# Designing a minibinder against a diguanylate cyclase

Our target is a diguanylate cyclase from the PVC group.

Target sequence: MSDIPTSLPLWLALLSLSEQATRDWLTGLHNRRYFEETLADHIAAANRYDRKLSLVLFDIDHFKQINDRNGHEAGDSALKHFGKILQATTRAADIVCRYGGDEFAVILPETGRENAERFAQRVIAKQKYPTVTTGIAALPSANLVAAADADLMLRKRESRRSPSQ

Starting binder: MTLTNEEFEAKVAAIVAKGKEKGMDVETFEGNLYLAFIAIGADLTEAQYDRMDEAVEEWDAAQ

Every structure here is a computed model, and every binding outcome is a prediction rather than a measurement.

## 1. Positions 32 and 38

The predicted interaction of the Asn32Leu + Ile38Gln variant loses a great deal of strength against the starting design. Originally, on the binder's second helix, Asn32 hydrogen-bonds to target Asn70, and Ile38 rests against target Ser77 and His81. Leucine cannot make that bond, and glutamine puts a polar group into a packing site. Either could hurt, but the variant cannot be placed reliably on the target.

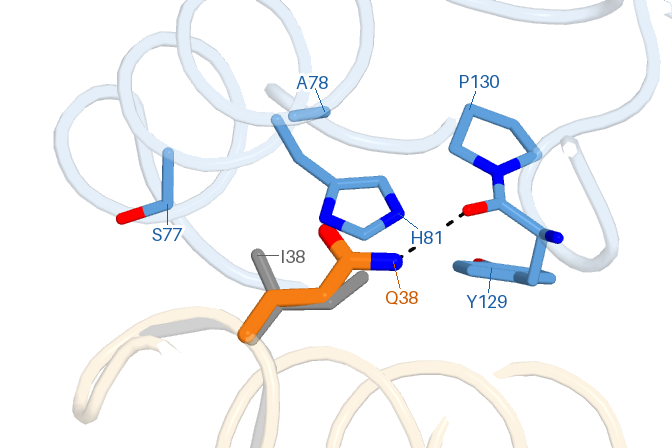
Ile38Gln, with the old side chain gray, the new one orange, and target residues, including Ser77 and His81, blue. These views use one predicted model apiece and draw its polar contacts as dashes; the description keeps to bonds found in a majority of the models.

## 2. Positions 30, 38 and 39

Honestly, the Glu30Asp + Ile38Met + Ala39Ile mutant looks like a big step backward in predicted binding. No trustworthy complex emerges, so we can only infer why. Aspartate may fall short of target Tyr129, which binder Glu30 reaches, or the new side chains at 38 and 39 may crowd target Ser77.

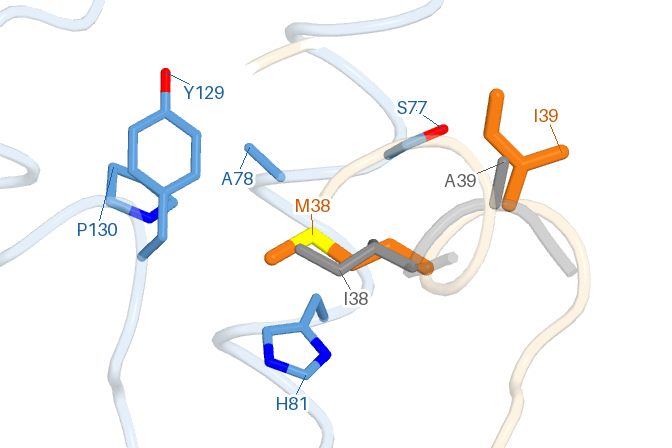
Ile38Met and Ala39Ile, with target Ser77, Ala78 and His81.

## 3. Positions 31, 35 and 49

So here's the deal with Gly31Leu + Leu35Met + Tyr49Trp: it is predicted to bind far worse. In the starting binder, Gly31 grazes target Asn70 and Tyr129, Leu35 nestles among those and target Ala74 and Ala78, and Tyr49, on the third helix, meets target Lys128. Extra bulk may not fit, though the model is too uncertain to show it.

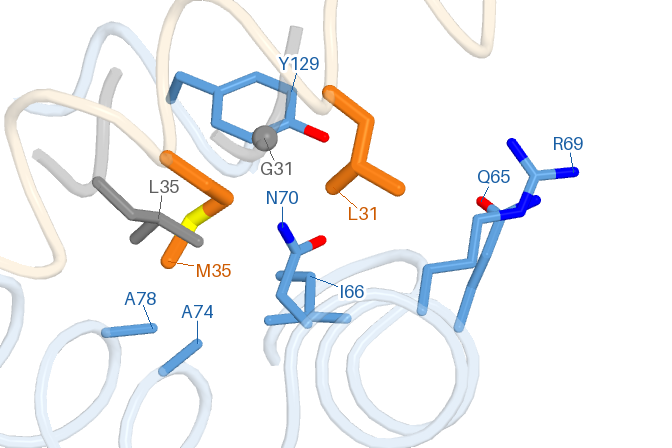
Leu35Met and Gly31Leu, with target Asn70, Ala74, Ala78 and Tyr129.

## 4. Positions 28, 30 and 35

The modeled interaction of Thr28Ser + Glu30Lys + Leu35Met loses strength against the starting design. Binder position 28 gives up its backbone hydrogen bond to target Asn70, and Lys30 only brushes target Tyr129. Met35 keeps target Ala74 and Tyr129 but loses Asn70 and Ala78, so branched leucine may fill this patch better.

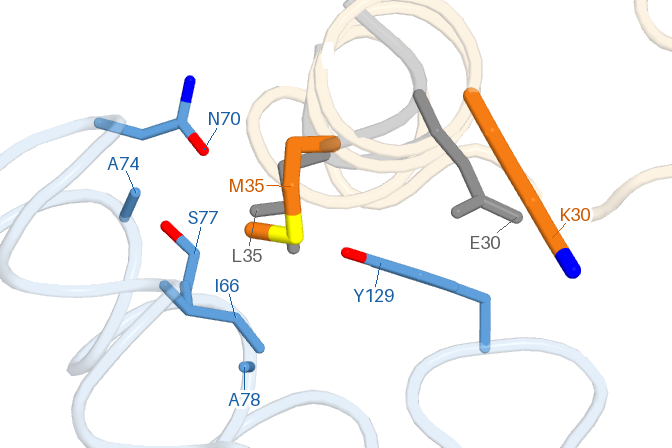
Leu35Met and Glu30Lys, with target Ala74, Ala78 and Tyr129.

## 5. Positions 31 and 32

Honestly, Gly31Asn + Asn32Ser looks like a step backward in the prediction. Yet the new Asn31 hydrogen-bonds to target Gln65, Asn70 and Tyr129, Ser32 keeps the bond to target Asn70, and binder Asp25 gains a salt bridge to target Arg69. Binder Leu35 does lose touch with target Asn70. Perhaps the new bonds don't repay the cost of pulling polar groups out of water.

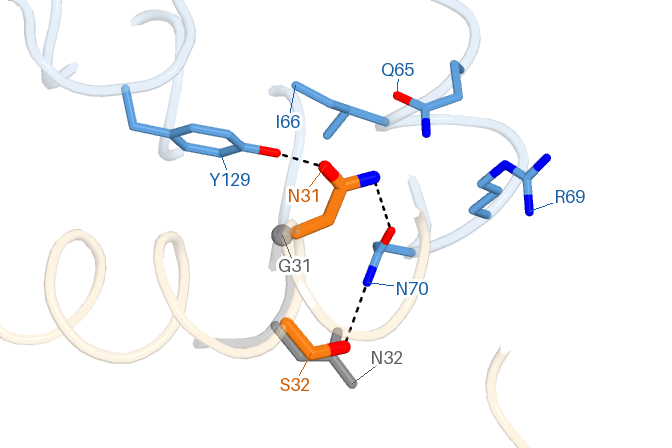
Gly31Asn and Asn32Ser, with target Gln65, Asn70 and Tyr129.

## 6. Positions 34 and 53

Here's the deal with Tyr34Phe + Asp53Glu: it is predicted to bind better. The ring at 34 lies against target Tyr129 with or without its hydroxyl, and neither acid at 53, on the third helix, makes lasting contact with the target. The contacts don't explain the gain. We carry both changes forward in the best design so far.

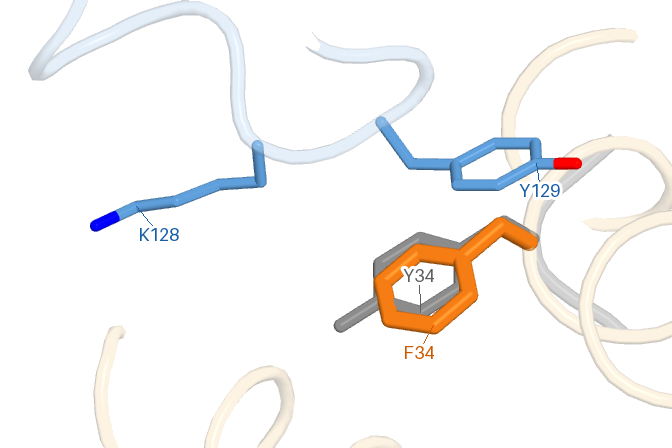
Tyr34Phe, with target Lys128 and Tyr129.

## 7. Positions 39 and 46

The computed interaction of Ala39Thr + Glu46Thr is much weaker than that of the best design so far. Glu46, on the binder's third helix, forms a salt bridge with target Lys128 that short, neutral threonine cannot replace. Thr39 only skims target Ala74 and Ser77, while binder Leu35 slips off that alanine. The lost charge pair is a plausible cause, but it isn't isolated.

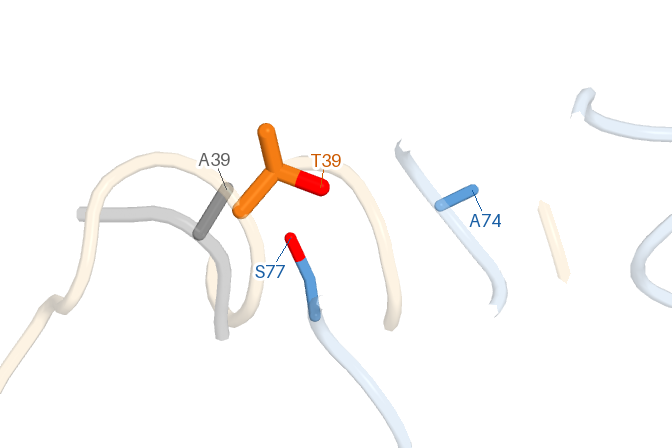
Ala39Thr, with target Ala74 and Ser77.

## 8. Positions 30 and 49

Honestly, Glu30Asp + Tyr49Glu looks like a large setback for predicted binding. Glutamate might seem a natural partner for target Lys128, but it removes the ring that leans on that lysine. Aspartate again shortens the reach toward target Tyr129. With no dependable arrangement of the complex, both explanations remain guesses.

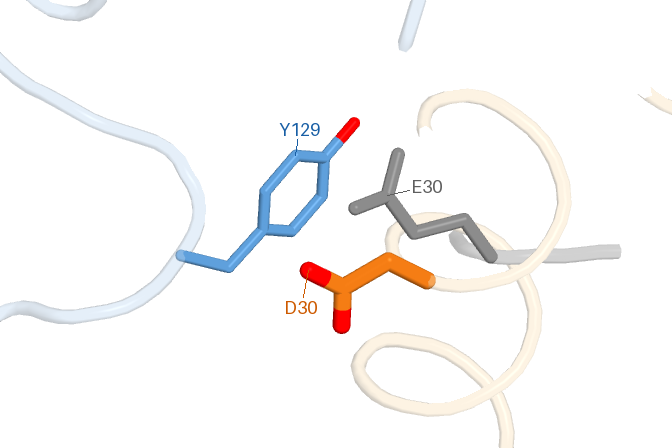
Glu30Asp, with target Tyr129.

## 9. Positions 35, 38 and 41

So here's the deal with Leu35Phe + Ile38Tyr + Gly41Asp: it is expected to bind better. Phe35 keeps leucine's contacts with target Ala74, Ala78 and Tyr129 and adds Ile66, Asn70 and Pro130. Tyr38 leaves target Ser77, stays on His81, and lies against Tyr129 while hydrogen-bonding to its backbone. In the binder's loop, Asp41 forms a salt bridge with target Lys84, where glycine has no regular partner. Any of these could help, and we keep all three.

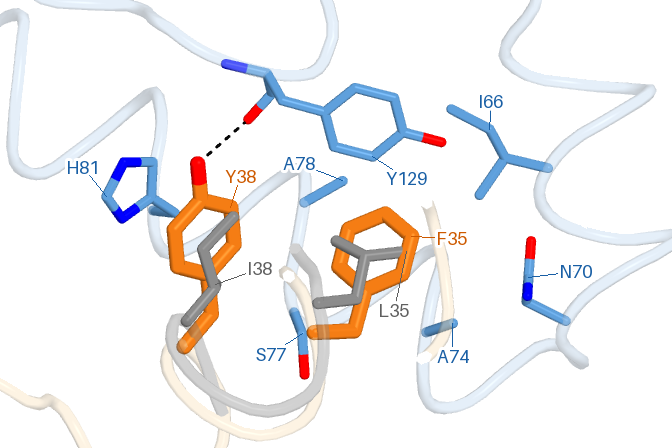
Leu35Phe and Ile38Tyr, with target Ala74, Ala78, His81 and Tyr129.

## 10. Positions 27 and 34

The predicted interaction of Glu27Gln + Phe34Leu loses a lot of strength against the best design so far. The contacts hardly show why: position 27 still touches target Arg69, position 34 still touches target Tyr129, and binder Asp43 even gains a salt bridge to target Lys84. Possibly the arginine prefers a negative neighbor, or the tyrosine an aromatic one.

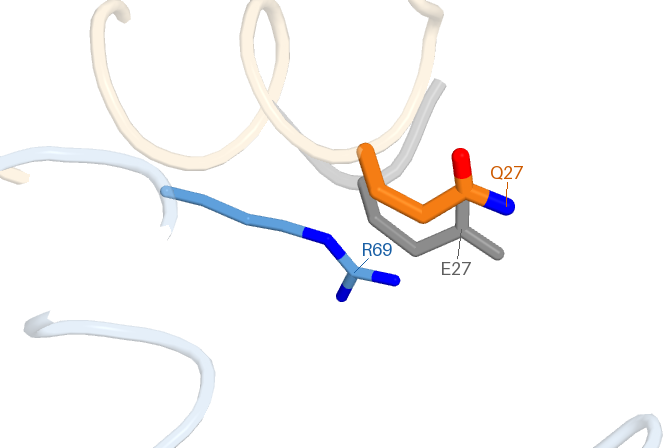
Glu27Gln, with target Arg69.

## 11. Positions 28, 30 and 43

Honestly, Thr28Trp + Glu30Arg + Asp43Thr looks like a wash in the prediction. Trp28 keeps the backbone bond to target Asn70 and adds packing against Arg69, Arg30 still meets target Tyr129, and loop position 43 stays unengaged. Binder Asn32 loses its bond to target Asn70, so gains and losses may cancel. We don't keep these changes.

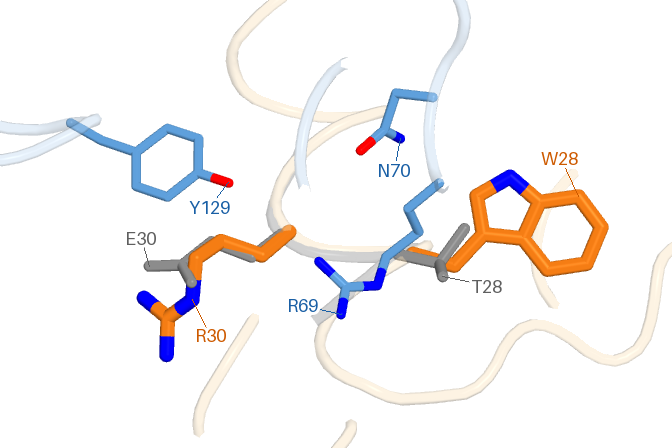
Thr28Trp and Glu30Arg, with target Arg69, Asn70 and Tyr129.

## 12. Positions 31 and 35

Here's the deal with Gly31Leu + Phe35Met: its modeled binding is far worse. Leu31 now presses on target Ile66, Arg69, Asn70 and Tyr129, but binder Thr28 and Asn32 lose their bonds to Asn70, and binder Glu27 leaves Arg69. Met35 also covers less of the target than phenylalanine. Glycine's small size may be what lets this helix sit close.

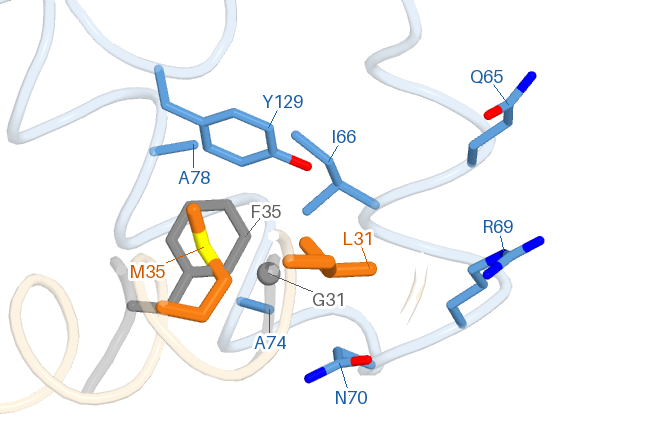
Phe35Met and Gly31Leu, with target Ile66, Arg69, Asn70 and Tyr129.

## 13. Positions 25, 35 and 41

The computed interaction of Asp25Glu + Phe35Tyr + Asp41Tyr weakens sharply against the best design so far. Tyr35 shifts away from target Ala78 and Tyr129 toward Ser77 and Glu73, hydrogen-bonding to the glutamate, perhaps because its hydroxyl needs a polar partner. Tyr41 forfeits the salt bridge to target Lys84, and loop position 25 loses its faint contact with target Arg69.

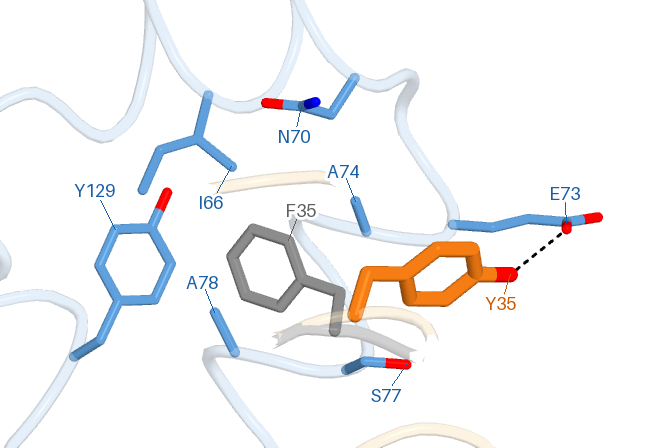
Phe35Tyr, with target Glu73, Ala74, Ser77 and Tyr129.

## 14. Positions 27, 34 and 35

Honestly, Glu27Arg + Phe34Pro + Phe35Gly looks like a major step backward in predicted binding. The model finds no convincing fit, but chemistry offers suspects. Arginine puts a positive charge beside target Arg69, proline and glycine both tend to destabilize helices, and the rings at 34 and 35 that meet target Tyr129 are gone.

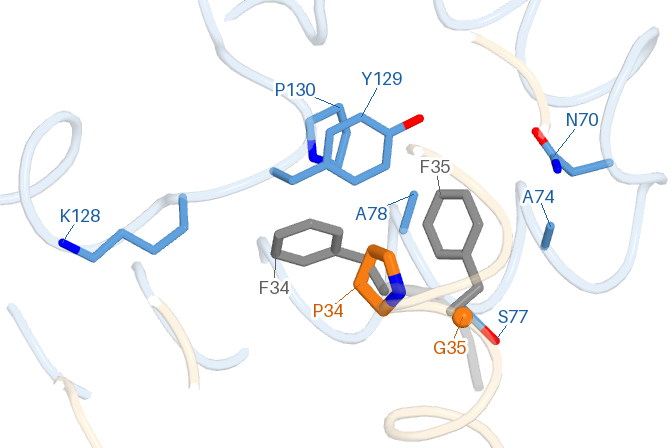
Phe35Gly and Phe34Pro, laid onto the earlier design's pose, with target Ala74, Ala78 and Tyr129.

## 15. Positions 30 and 34

So here's the deal with Glu30Tyr + Phe34Glu: it is predicted to bind much worse. Both positions start out touching target Tyr129, and here acid and aromatic effectively trade places. The resulting complex is too uncertain to read, but a ring at 30 apparently cannot make up for an acid at 34.

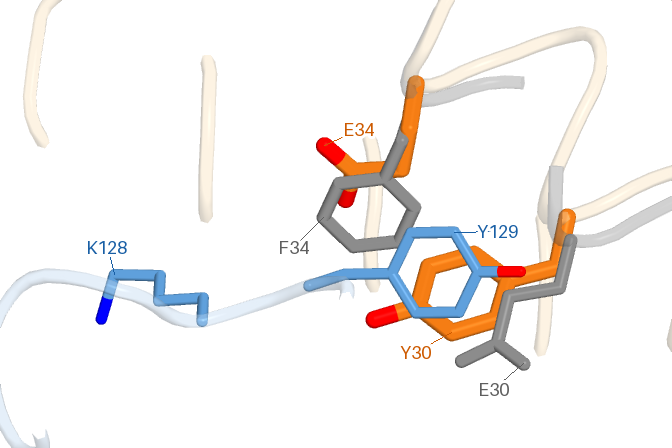
Phe34Glu and Glu30Tyr, with target Lys128 and Tyr129.

## 16. Positions 34, 35 and 36

The predicted interaction of Phe34Tyr + Phe35Leu + Ala36Gln gains strength over the best design so far. Positions 34 and 35 return to their starting residues: Tyr34 stays on target Tyr129, and Leu35 retreats to target Ala74, Ala78 and Tyr129. Position 36 has no persistent target contact either way, and binder Asn32 loses its bond to target Asn70. The contacts leave this gain unexplained. We keep all three changes.

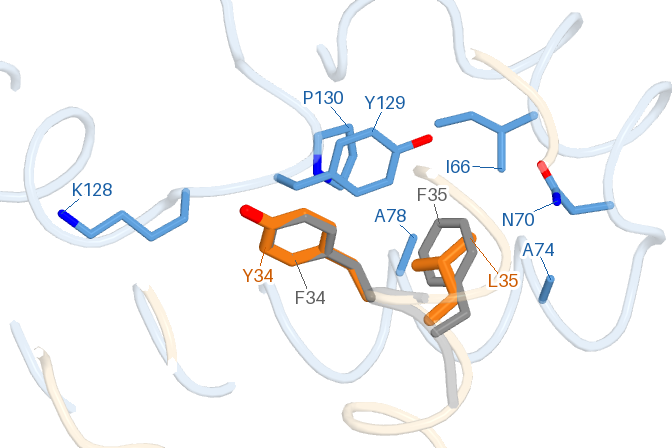
Phe35Leu and Phe34Tyr, with target Ala74, Ala78 and Tyr129.

## What this target wants

Design 16 is the best overall: MTLTNEEFEAKVAAIVAKGKEKGMDVETFEGNLYLQFYAIDADLTEAQYDRMEEAVEEWDAAQ

It differs from the start by Ala36Gln + Ile38Tyr + Gly41Asp + Asp53Glu and is predicted to bind far better, with a confidently modeled interface.

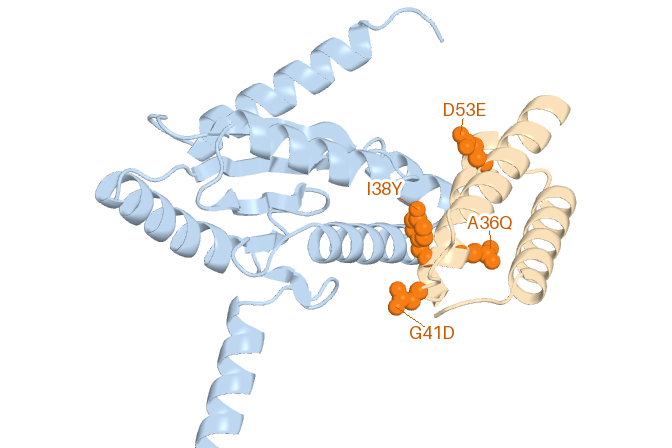
The final complex, with the target pale blue, the binder pale orange, and side chains that differ from the start as orange spheres.

Since the changes always come in groups, our lessons for single positions are inferences. The predictions favor a second helix gathered around target Tyr129. That means phenylalanine or tyrosine at binder position 34, leucine or phenylalanine at 35 over target Ala74 and Ala78, and tyrosine at 38, reaching target His81 and the backbone of Tyr129.

Around that center, they favor acids facing the target's positive residues: binder Glu27 by Arg69, Asp41 with Lys84, and Glu46 with Lys128, where binder Tyr49 also rests. They also favor keeping the backbone hydrogen bond between position 28 and target Asn70, glycine at 31, alanine at 39, and a long side chain such as glutamate at 30.

The predictions disfavor designs with added bulk at 31 or 39, no ring at 34, or methionine, tyrosine or glycine at 35, as well as those that give up the acids at 27, 41 or 46.